# Mutations in a nanobody modelled against 3-oxoacyl-[acyl-carrier-protein] reductase

The starting design is a nanobody (VHH) that sits across helices, strands and loops of 3-oxoacyl-[acyl-carrier-protein] reductase from Pentapetalae.

Target sequence: MGENQVLNQLEPWSELKDKVVLLTGASSGIGREVCLDLGKAGCKIIAAARRVDRLEFLCSEINSLSSTGIMLAAPFELDVSSDAATIQKAVKQAWDIFGKIYVLINNAGIRGNVKTCLDLSEDEWDRVFRTNLTGAWLVSKYVCSLMRDPKRGGSVINVSSIADDGY

Starting binder sequence: QVQLVETGGGLVQPGGSLKLSCAASGSISSFNMVGWYRQAPGKQRELVATMRGGEAMLSEDSVKGRFTISRDNAKNTVYLQMNSLKPEDTAVYYCNAFSFRSPGLSYWGQGTQVTVSS

Modelled complex:
């Protein structure tokens, strides 16, 4: 888990055509924009977040890029703050949507109140940091476990928030 | 709970056609995707076609124009019409019903073998 702080560098869009990408935190912000770009490049996307309704609109937009009805995107409910057993089941079901996941993009997280960072209780601070780190780790653990089949490879890409870093 | 039963597989010559049926024992209207997957020997199971929100969607261009998914709501049955079959279509074909909201609501059939060989 020692490389999750590296600013990710996605490969050129055209080299990801037909690759299946699981992206967490897909419903807004950077996650939404990355999903749109991957869709334009012809990637298959499992767009994961807590709010499936927002994901359905995003996936409908991505799927409309296919003039012939090829499914490029599917929404999937995933709460990275859930316990390990829940995340394990969710990752297996996400895997089954396209039968594989080639790239995991960890983008999900919860944020503290940046404006009042110094006023946060120790408990709230601990909750935010442990949830974000533990959640990304659990998703990565279970995706990589499925990738370890000797006939498969894969990549994990972690996205850090610039807003949290640049105050 | 839903049981899914696939039928219609078999041996067919290249260029031939088969129609697969997936009969559900109960309502499948609560599932977000109901469709067809296939698994060739030594490969991972992969999506072929699905009905999502009443819309037919295909997995890739290689089945476009050859495979058509449809549904009969009155019979709780989903069909896969496969035309212009090629040896690379040889696989076990599985029916699946899947919910995006409930990880415990994903059901698979037992599969039906499709073999394309001269």

Numbering is sequential along each chain and follows no antibody scheme. In CDR3, binder Phe98 rests against target Phe76, Gln93 and Ile97, while binder Phe100 lies on target Ala74 and Pro75 and pairs its backbone with that of target Glu77. In CDR2, binder Leu58 forms main-chain hydrogen bonds with target Gly69 and Met71. The framework also takes part, with binder Tyr37 bonding to the backbone of target Asp96 and Ile97.

All structures and mutational effects are inferred from computational predictions, and none is measured.

## p.Phe98His and p.Ser102Thr

With p.Phe98His and p.Ser102Thr in CDR3, predicted affinity improves over the starting design. Binder His98 keeps the packing on target Phe76, Gln93 and Ile97, and its polar ring adds a hydrogen bond to the Gln93 backbone. Binder Thr102 grazes target Glu77, whereas serine grazed Gln93. Neither mutation can be credited alone, and both are carried forward.

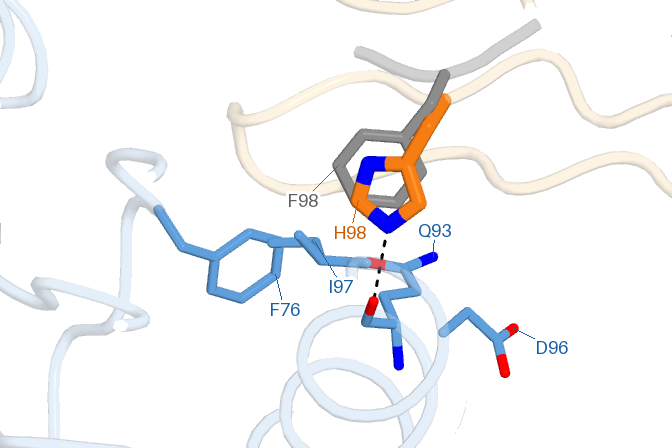
The p.Phe98His site, with the old side chain gray, the new one orange, and target Phe76, Gln93, Asp96 and Ile97 blue. Only one of the repeated predictions is pictured each time, with dashes for its possible hydrogen bonds; the discussion ignores those that don't recur across predictions.

## p.Met33Arg and p.Thr102Arg

Once p.Met33Arg and p.Thr102Arg are made, the binder is expected to grip far more loosely than the best design so far. Binder Met33, in CDR1, lay against target Met71, and binder Thr102 only brushed target Glu77. The mutant cannot be placed reliably. A charge beside the nonpolar methionine may be unfavorable, but either arginine could be responsible.

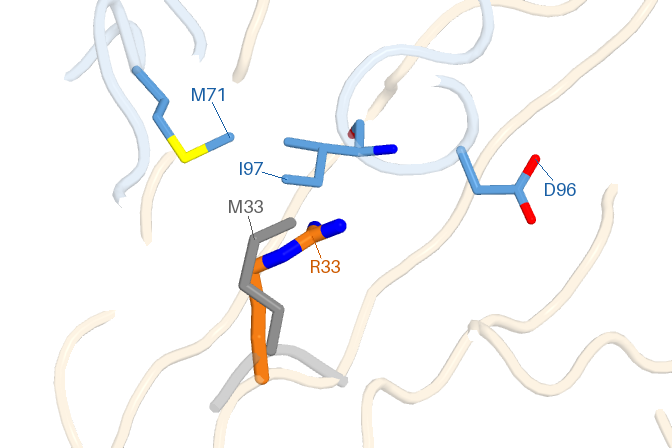
The p.Met33Arg mutation overlaid on the earlier pose, near target Met71, Asp96 and Ile97.

## p.Ser59Phe

The predicted outcome of p.Ser59Phe for target engagement is a large loss. Binder Ser59, in CDR2, made glancing contact with target Lys44 and Ile70. The mutant has no dependable pose, so a lack of room for the aromatic ring is only an inference.

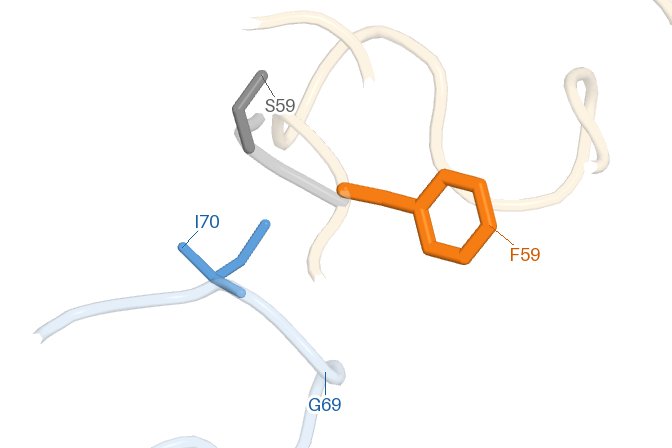
The p.Ser59Phe mutation overlaid on the earlier pose, beside target Gly69 and Ile70.

## p.His98Trp

For p.His98Trp, the computed binding outcome against the best design so far is a large loss. Binder His98 fitted among target Phe76, Gln93 and Ile97 and bonded to the Gln93 backbone. The mutant's placement is uncertain, but a site that accepts phenylalanine and histidine may be too small for a fused ring.

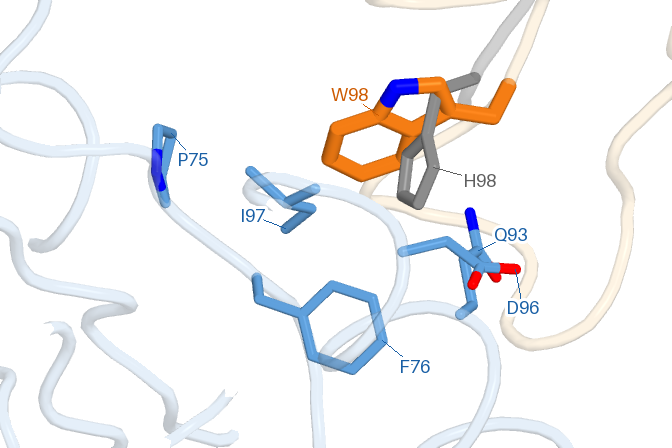
The p.His98Trp site with target Pro75, Phe76, Gln93, Asp96 and Ile97.

## p.Phe100Leu

With p.Phe100Leu, predicted affinity falls below that of the best design so far. Binder Leu100 still touches target Pro75 but gives up the packing on target Ala74 and the backbone pairing with Glu77. Binder His98 also exchanges its bond to the target Gln93 backbone for another to the same residue. A flat ring probably covers this strand better than a branched chain.

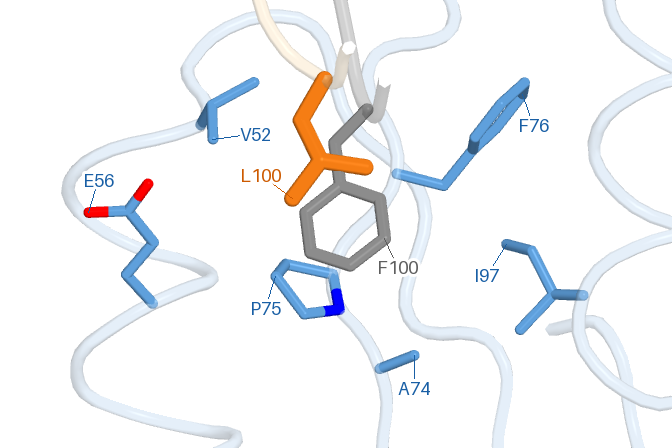
The p.Phe100Leu site with target Val52, Glu56, Ala74, Pro75 and Phe76.

## p.Thr102Gly and p.Ser106Ile

Once p.Thr102Gly and p.Ser106Ile are made in CDR3, the modelled grip is far looser than that of the best design so far. Binder Thr102 skimmed target Glu77, and binder Ser106 rested on target Gln93. No trustworthy pose emerges for the mutant. Glycine may loosen the loop or isoleucine may crowd the target helix, and the effects cannot be separated.

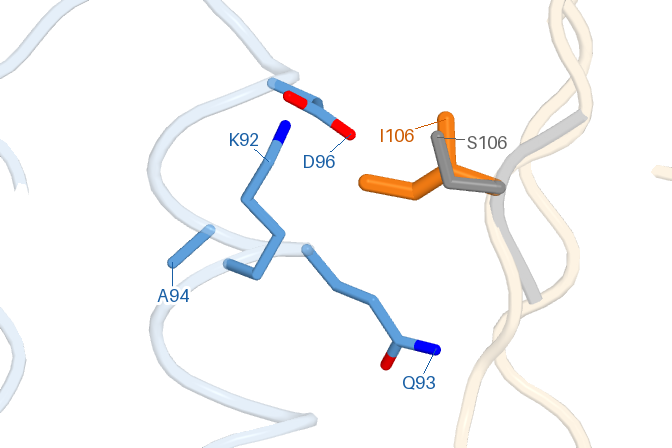
The p.Ser106Ile mutation overlaid on the earlier pose, near target Lys92, Gln93, Ala94 and Asp96.

## p.Ser99Phe

The expected effect of p.Ser99Phe on engagement is a loss. Binder Ser99 lightly touched target Phe76. Binder Phe99 bonds through its backbone to target Gln93, while neighboring His98 loses its bond to that residue's backbone. The ring finds no packing partner on the target, so it may add bulk without benefit.

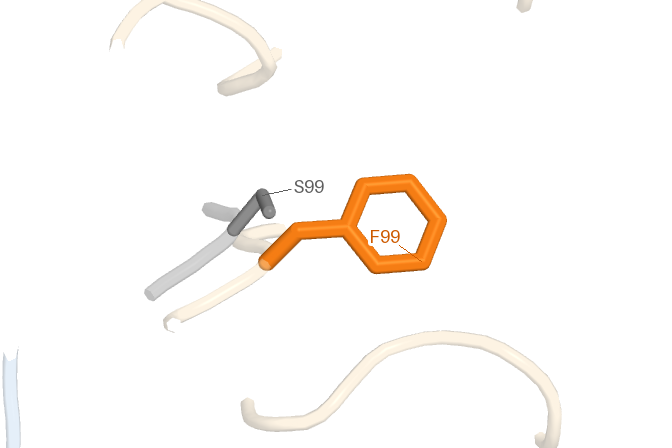
The p.Ser99Phe site, with no target residue close enough to be drawn.

## p.Arg101Asn

Compared with the best design so far, p.Arg101Asn gives a predicted loss in binding. Binder Arg101 lay against target Val52, whereas the shorter asparagine only grazes target Val52 and Glu77. Binder Met57 gains contact with target Asn63, but binder Arg52 and His98 lose their bonds to the backbone of target Ala73 and Gln93, respectively. Arginine's reach and charge plausibly suit this acidic region better.

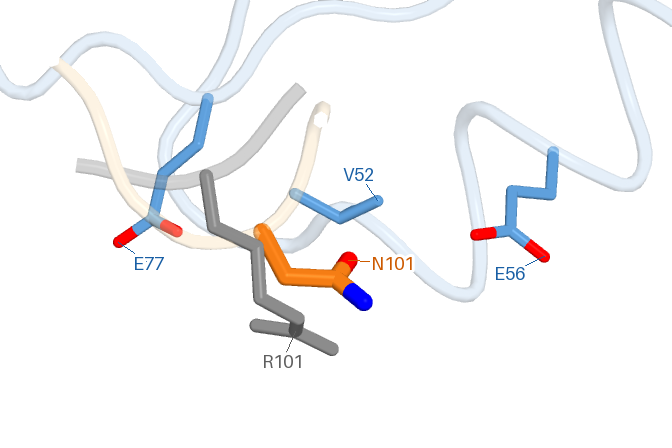
The p.Arg101Asn site with target Val52, Glu56 and Glu77.

## p.Ser59Leu

With p.Ser59Leu, computed affinity drops far below that of the best design so far. Serine's light contacts with target Lys44 and Ile70 disappear, and leucine makes no lasting replacement. Binder Leu58 loses its backbone pairing with target Gly69 and Met71, and binder Tyr37 its bond to target Ile97. A new bond from binder Gln44 to target Arg152 does not compensate. Bulk here appears to pry CDR2 from the target loop.

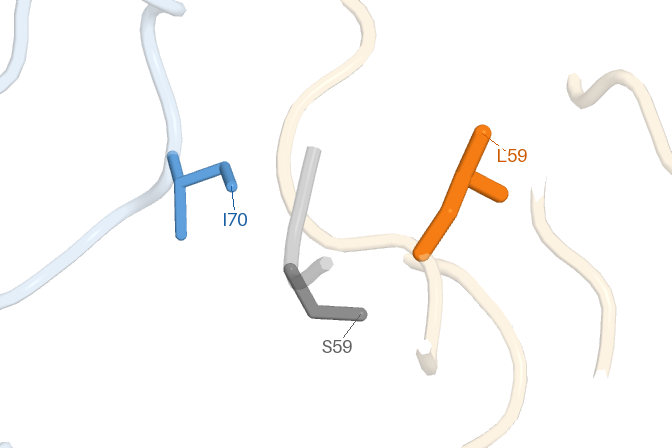
The p.Ser59Leu site with target Ile70.

## p.Leu105Thr

Once p.Leu105Thr is made, the binder is predicted to grip about as tightly as the best design so far. Either side chain at this CDR3 position only brushes target Gln93, which suggests a peripheral role. The mutation is not carried forward.

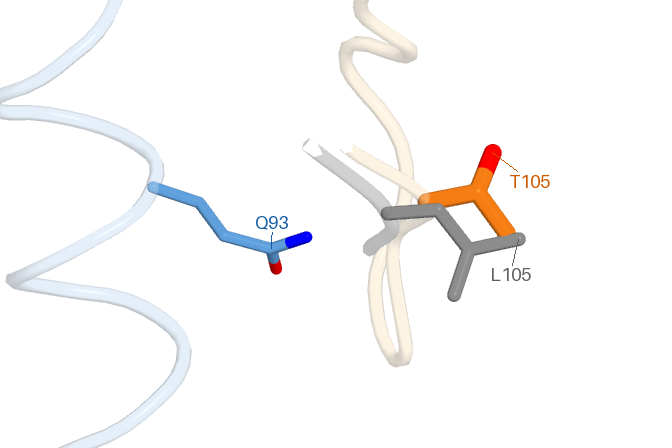
The p.Leu105Thr site with target Gln93.

## p.Arg52Trp

The modelled outcome of p.Arg52Trp for engagement is an improvement. Binder Arg52, in CDR2, formed a salt bridge with target Glu56 and a hydrogen bond to the target Ala73 backbone. Tryptophan instead spreads over target Met71, Ala73, Ala74 and Pro75. Covering this nonpolar patch apparently outweighs the loss of those polar contacts and of the bond from binder His98 to the target Gln93 backbone. The mutation is carried forward.

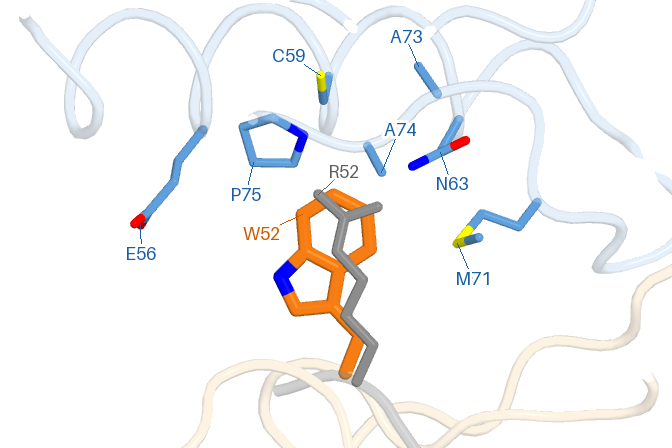
The p.Arg52Trp site with target Glu56, Met71, Ala73, Ala74 and Pro75.

## p.Ser59Lys and p.Phe100Trp

For p.Ser59Lys with p.Phe100Trp, the predicted binding outcome against the best design so far is a large loss. The backbone of binder Ser59 bonded to target Lys44, while binder Phe100 lay on target Pro75 and paired with the Glu77 backbone. The mutant has no reliable placement. Lysine fits the pattern of larger residues faring poorly at binder position 59, although tryptophan may also contribute.

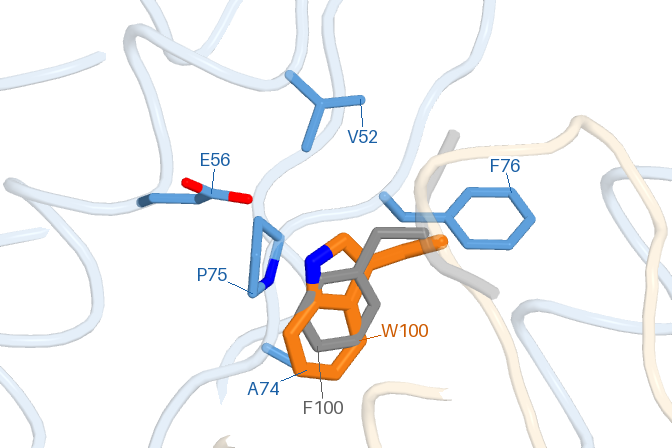
The p.Phe100Trp site with target Val52, Glu56, Ala74, Pro75 and Phe76.

## p.Phe100Tyr

With p.Phe100Tyr, predicted affinity improves over the best design so far. Binder Tyr100 keeps the contact with target Pro75 and the backbone pairing with Glu77, and adds packing on target Val52, Glu56 and Phe76. It also hydrogen bonds to Glu56, presumably because its hydroxyl suits the carboxylate. Binder Arg101 gains a salt bridge with target Asp53, and binder Trp52 trades target Ala74 for Ser60. The mutation is carried forward.

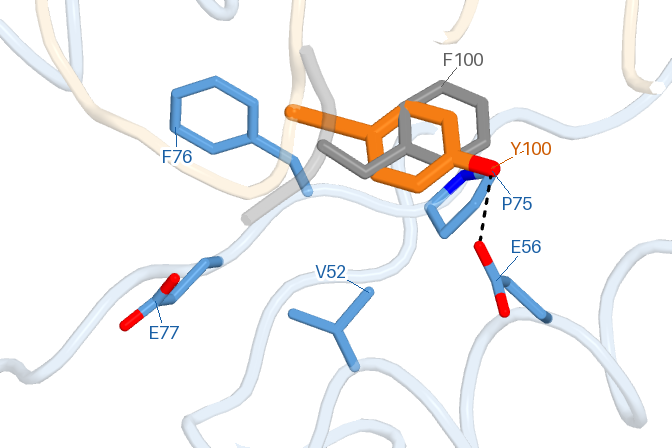
The p.Phe100Tyr site with target Val52, Glu56, Pro75, Phe76 and Glu77.

## p.Tyr100Leu

Once p.Tyr100Leu is made, the expected grip is far looser than that of the best design so far. Leucine retains the contacts with target Pro75 and Glu77 but loses those with Val52, Glu56 and Phe76. The salt bridge from binder Arg101 to target Asp53 also goes. Since the backbone pairing survives, the missing ring and hydroxyl are the likely cause.

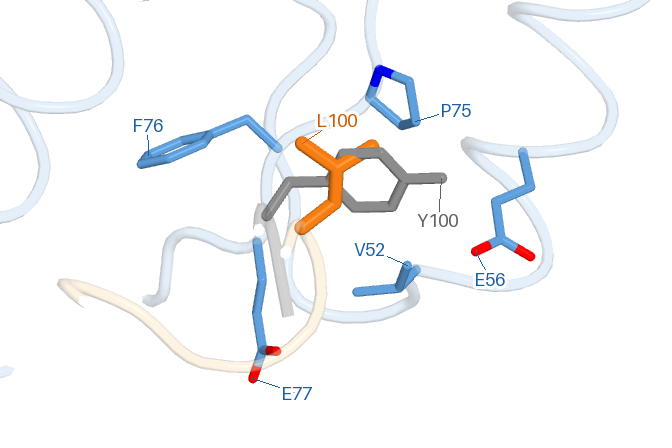
The p.Tyr100Leu site with target Val52, Glu56, Pro75, Phe76 and Glu77.

## p.Leu58Tyr

The computed effect of p.Leu58Tyr on engagement is a loss. The binder shifts, and its Tyr58 lies on target Phe98 and Gly99 instead of pairing with target Gly69 and Met71. Binder Met33 moves from target Met71 to Asp96 and Ile97, and binder Tyr37 exchanges its bonds to the target backbone for another to Asp96. The larger ring seems to favor an arrangement that sacrifices main-chain pairing.

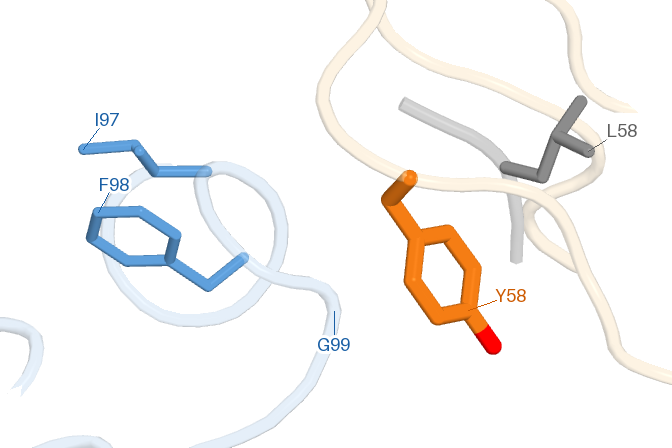
The p.Leu58Tyr site with target Ile97, Phe98 and Gly99, the old binder overlaid on the new pose.

## p.Met33Tyr

Relative to the best design so far, p.Met33Tyr gives a predicted loss in binding. Binder Tyr33 keeps methionine's contact with target Met71 and adds target Ala74, but binder Trp52 loses its own contact with Met71. The aromatic side chains may compete for a patch that flexible methionine can share.

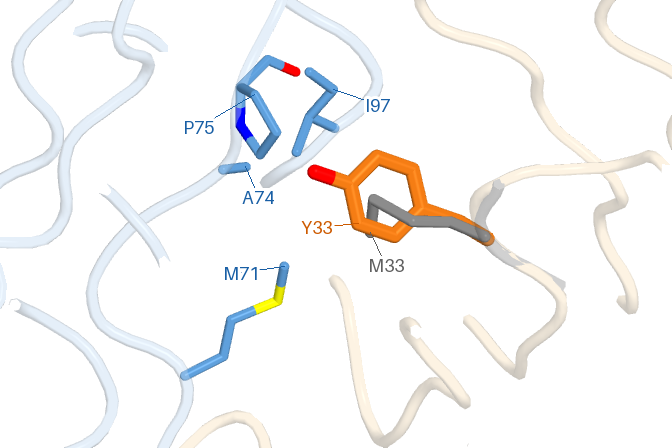
The p.Met33Tyr site with target Met71, Ala74, Pro75 and Ile97.

## p.Met57Arg and p.Ser99Gly

With p.Met57Arg and p.Ser99Gly, modelled affinity diminishes versus the best design so far. Binder Arg57, in CDR2, preserves the packing on target Asn63 and Met71 and adds bonds to the backbone of target Asn63 and Ile70. Binder Gly99, however, lacks the backbone bond that serine made to target Gln93. Binder Leu47 gains target Met71, binder Trp52 trades target Pro75 for Asn63, and binder Arg101 loses its salt bridge with target Asp53. A more flexible CDR3 could be the cause, but neither mutation is tested alone.

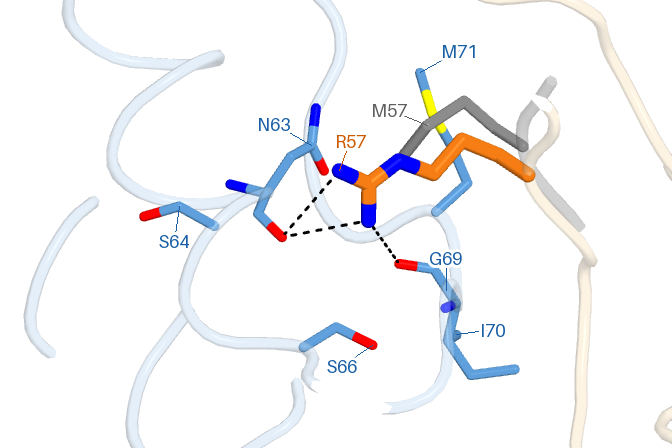
The p.Met57Arg site with target Asn63, Gly69, Ile70 and Met71.

## p.Leu58Val and p.Ser59Ala

Once p.Leu58Val and p.Ser59Ala are made, the binder is expected to grip about as tightly as the best design so far. Binder Val58 still pairs with target Gly69 and Met71, and binder Ala59 still bonds to target Lys44. These bonds use the binder's main chain, which probably explains why compact replacements are tolerated. Binder Trp52 trades target Met71 for Glu56, and binder Met57 gains target Gly69. Neither mutation is carried forward.

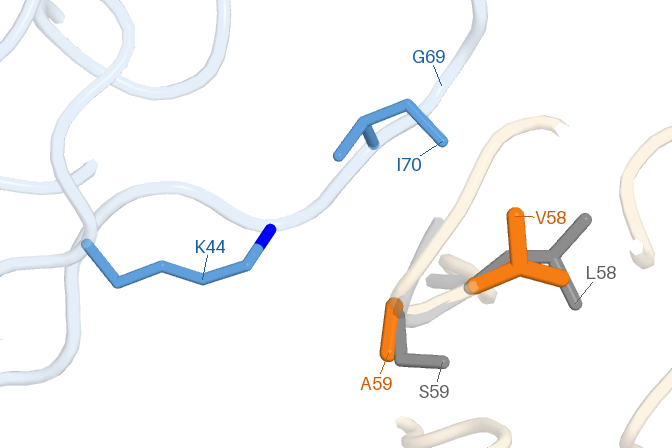
The p.Leu58Val and p.Ser59Ala sites with target Lys44, Gly69 and Ile70.

## The design with p.Arg52Trp, p.Phe98His, p.Phe100Tyr and p.Ser102Thr

The best design overall combines these four mutations. Its predicted binding is far better than that of the starting design, and its interface is modelled with confidence.

Final binder sequence: QVQLVETGGGLVQPGGSLKLSCAASGSISSFNMVGWYRQAPGKQRELVATMWGGEAMLSEDSVKGRFTISRDNAKNTVYLQMNSLKPEDTAVYYCNAHSYRTPGLSYWGQGTQVTVSS

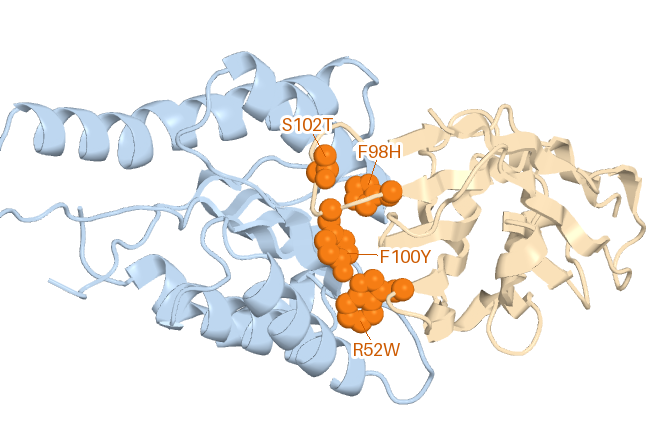
The whole final complex, with the target pale blue, the binder pale orange, and the side chains that differ from the start as orange spheres.

## What the predictions favor

The predictions favor aromatic side chains between the target's Pro75 strand and the adjacent helix. Tryptophan at binder position 52 covers target Cys59, Ser60, Met71 and Pro75, while tyrosine at binder position 100 combines packing with a hydrogen bond to target Glu56. Beside it, the long, positive binder Arg101 reaches target Asp53 and Glu56. A modest ring suits binder position 98, against target Phe76 and Ile97, although histidine's advantage is seen only together with binder Thr102. Flexible methionine is preferred at binder position 33.

The models also favor preserving the bonds from binder Tyr37 to the target backbone and the main-chain bonds of CDR2, with leucine or valine at binder position 58 and serine or alanine at 59. On the binder, they disfavor larger residues at 59, tyrosine at 33 or 58, tryptophan at 98, phenylalanine at 99, leucine at 100 and asparagine at 101.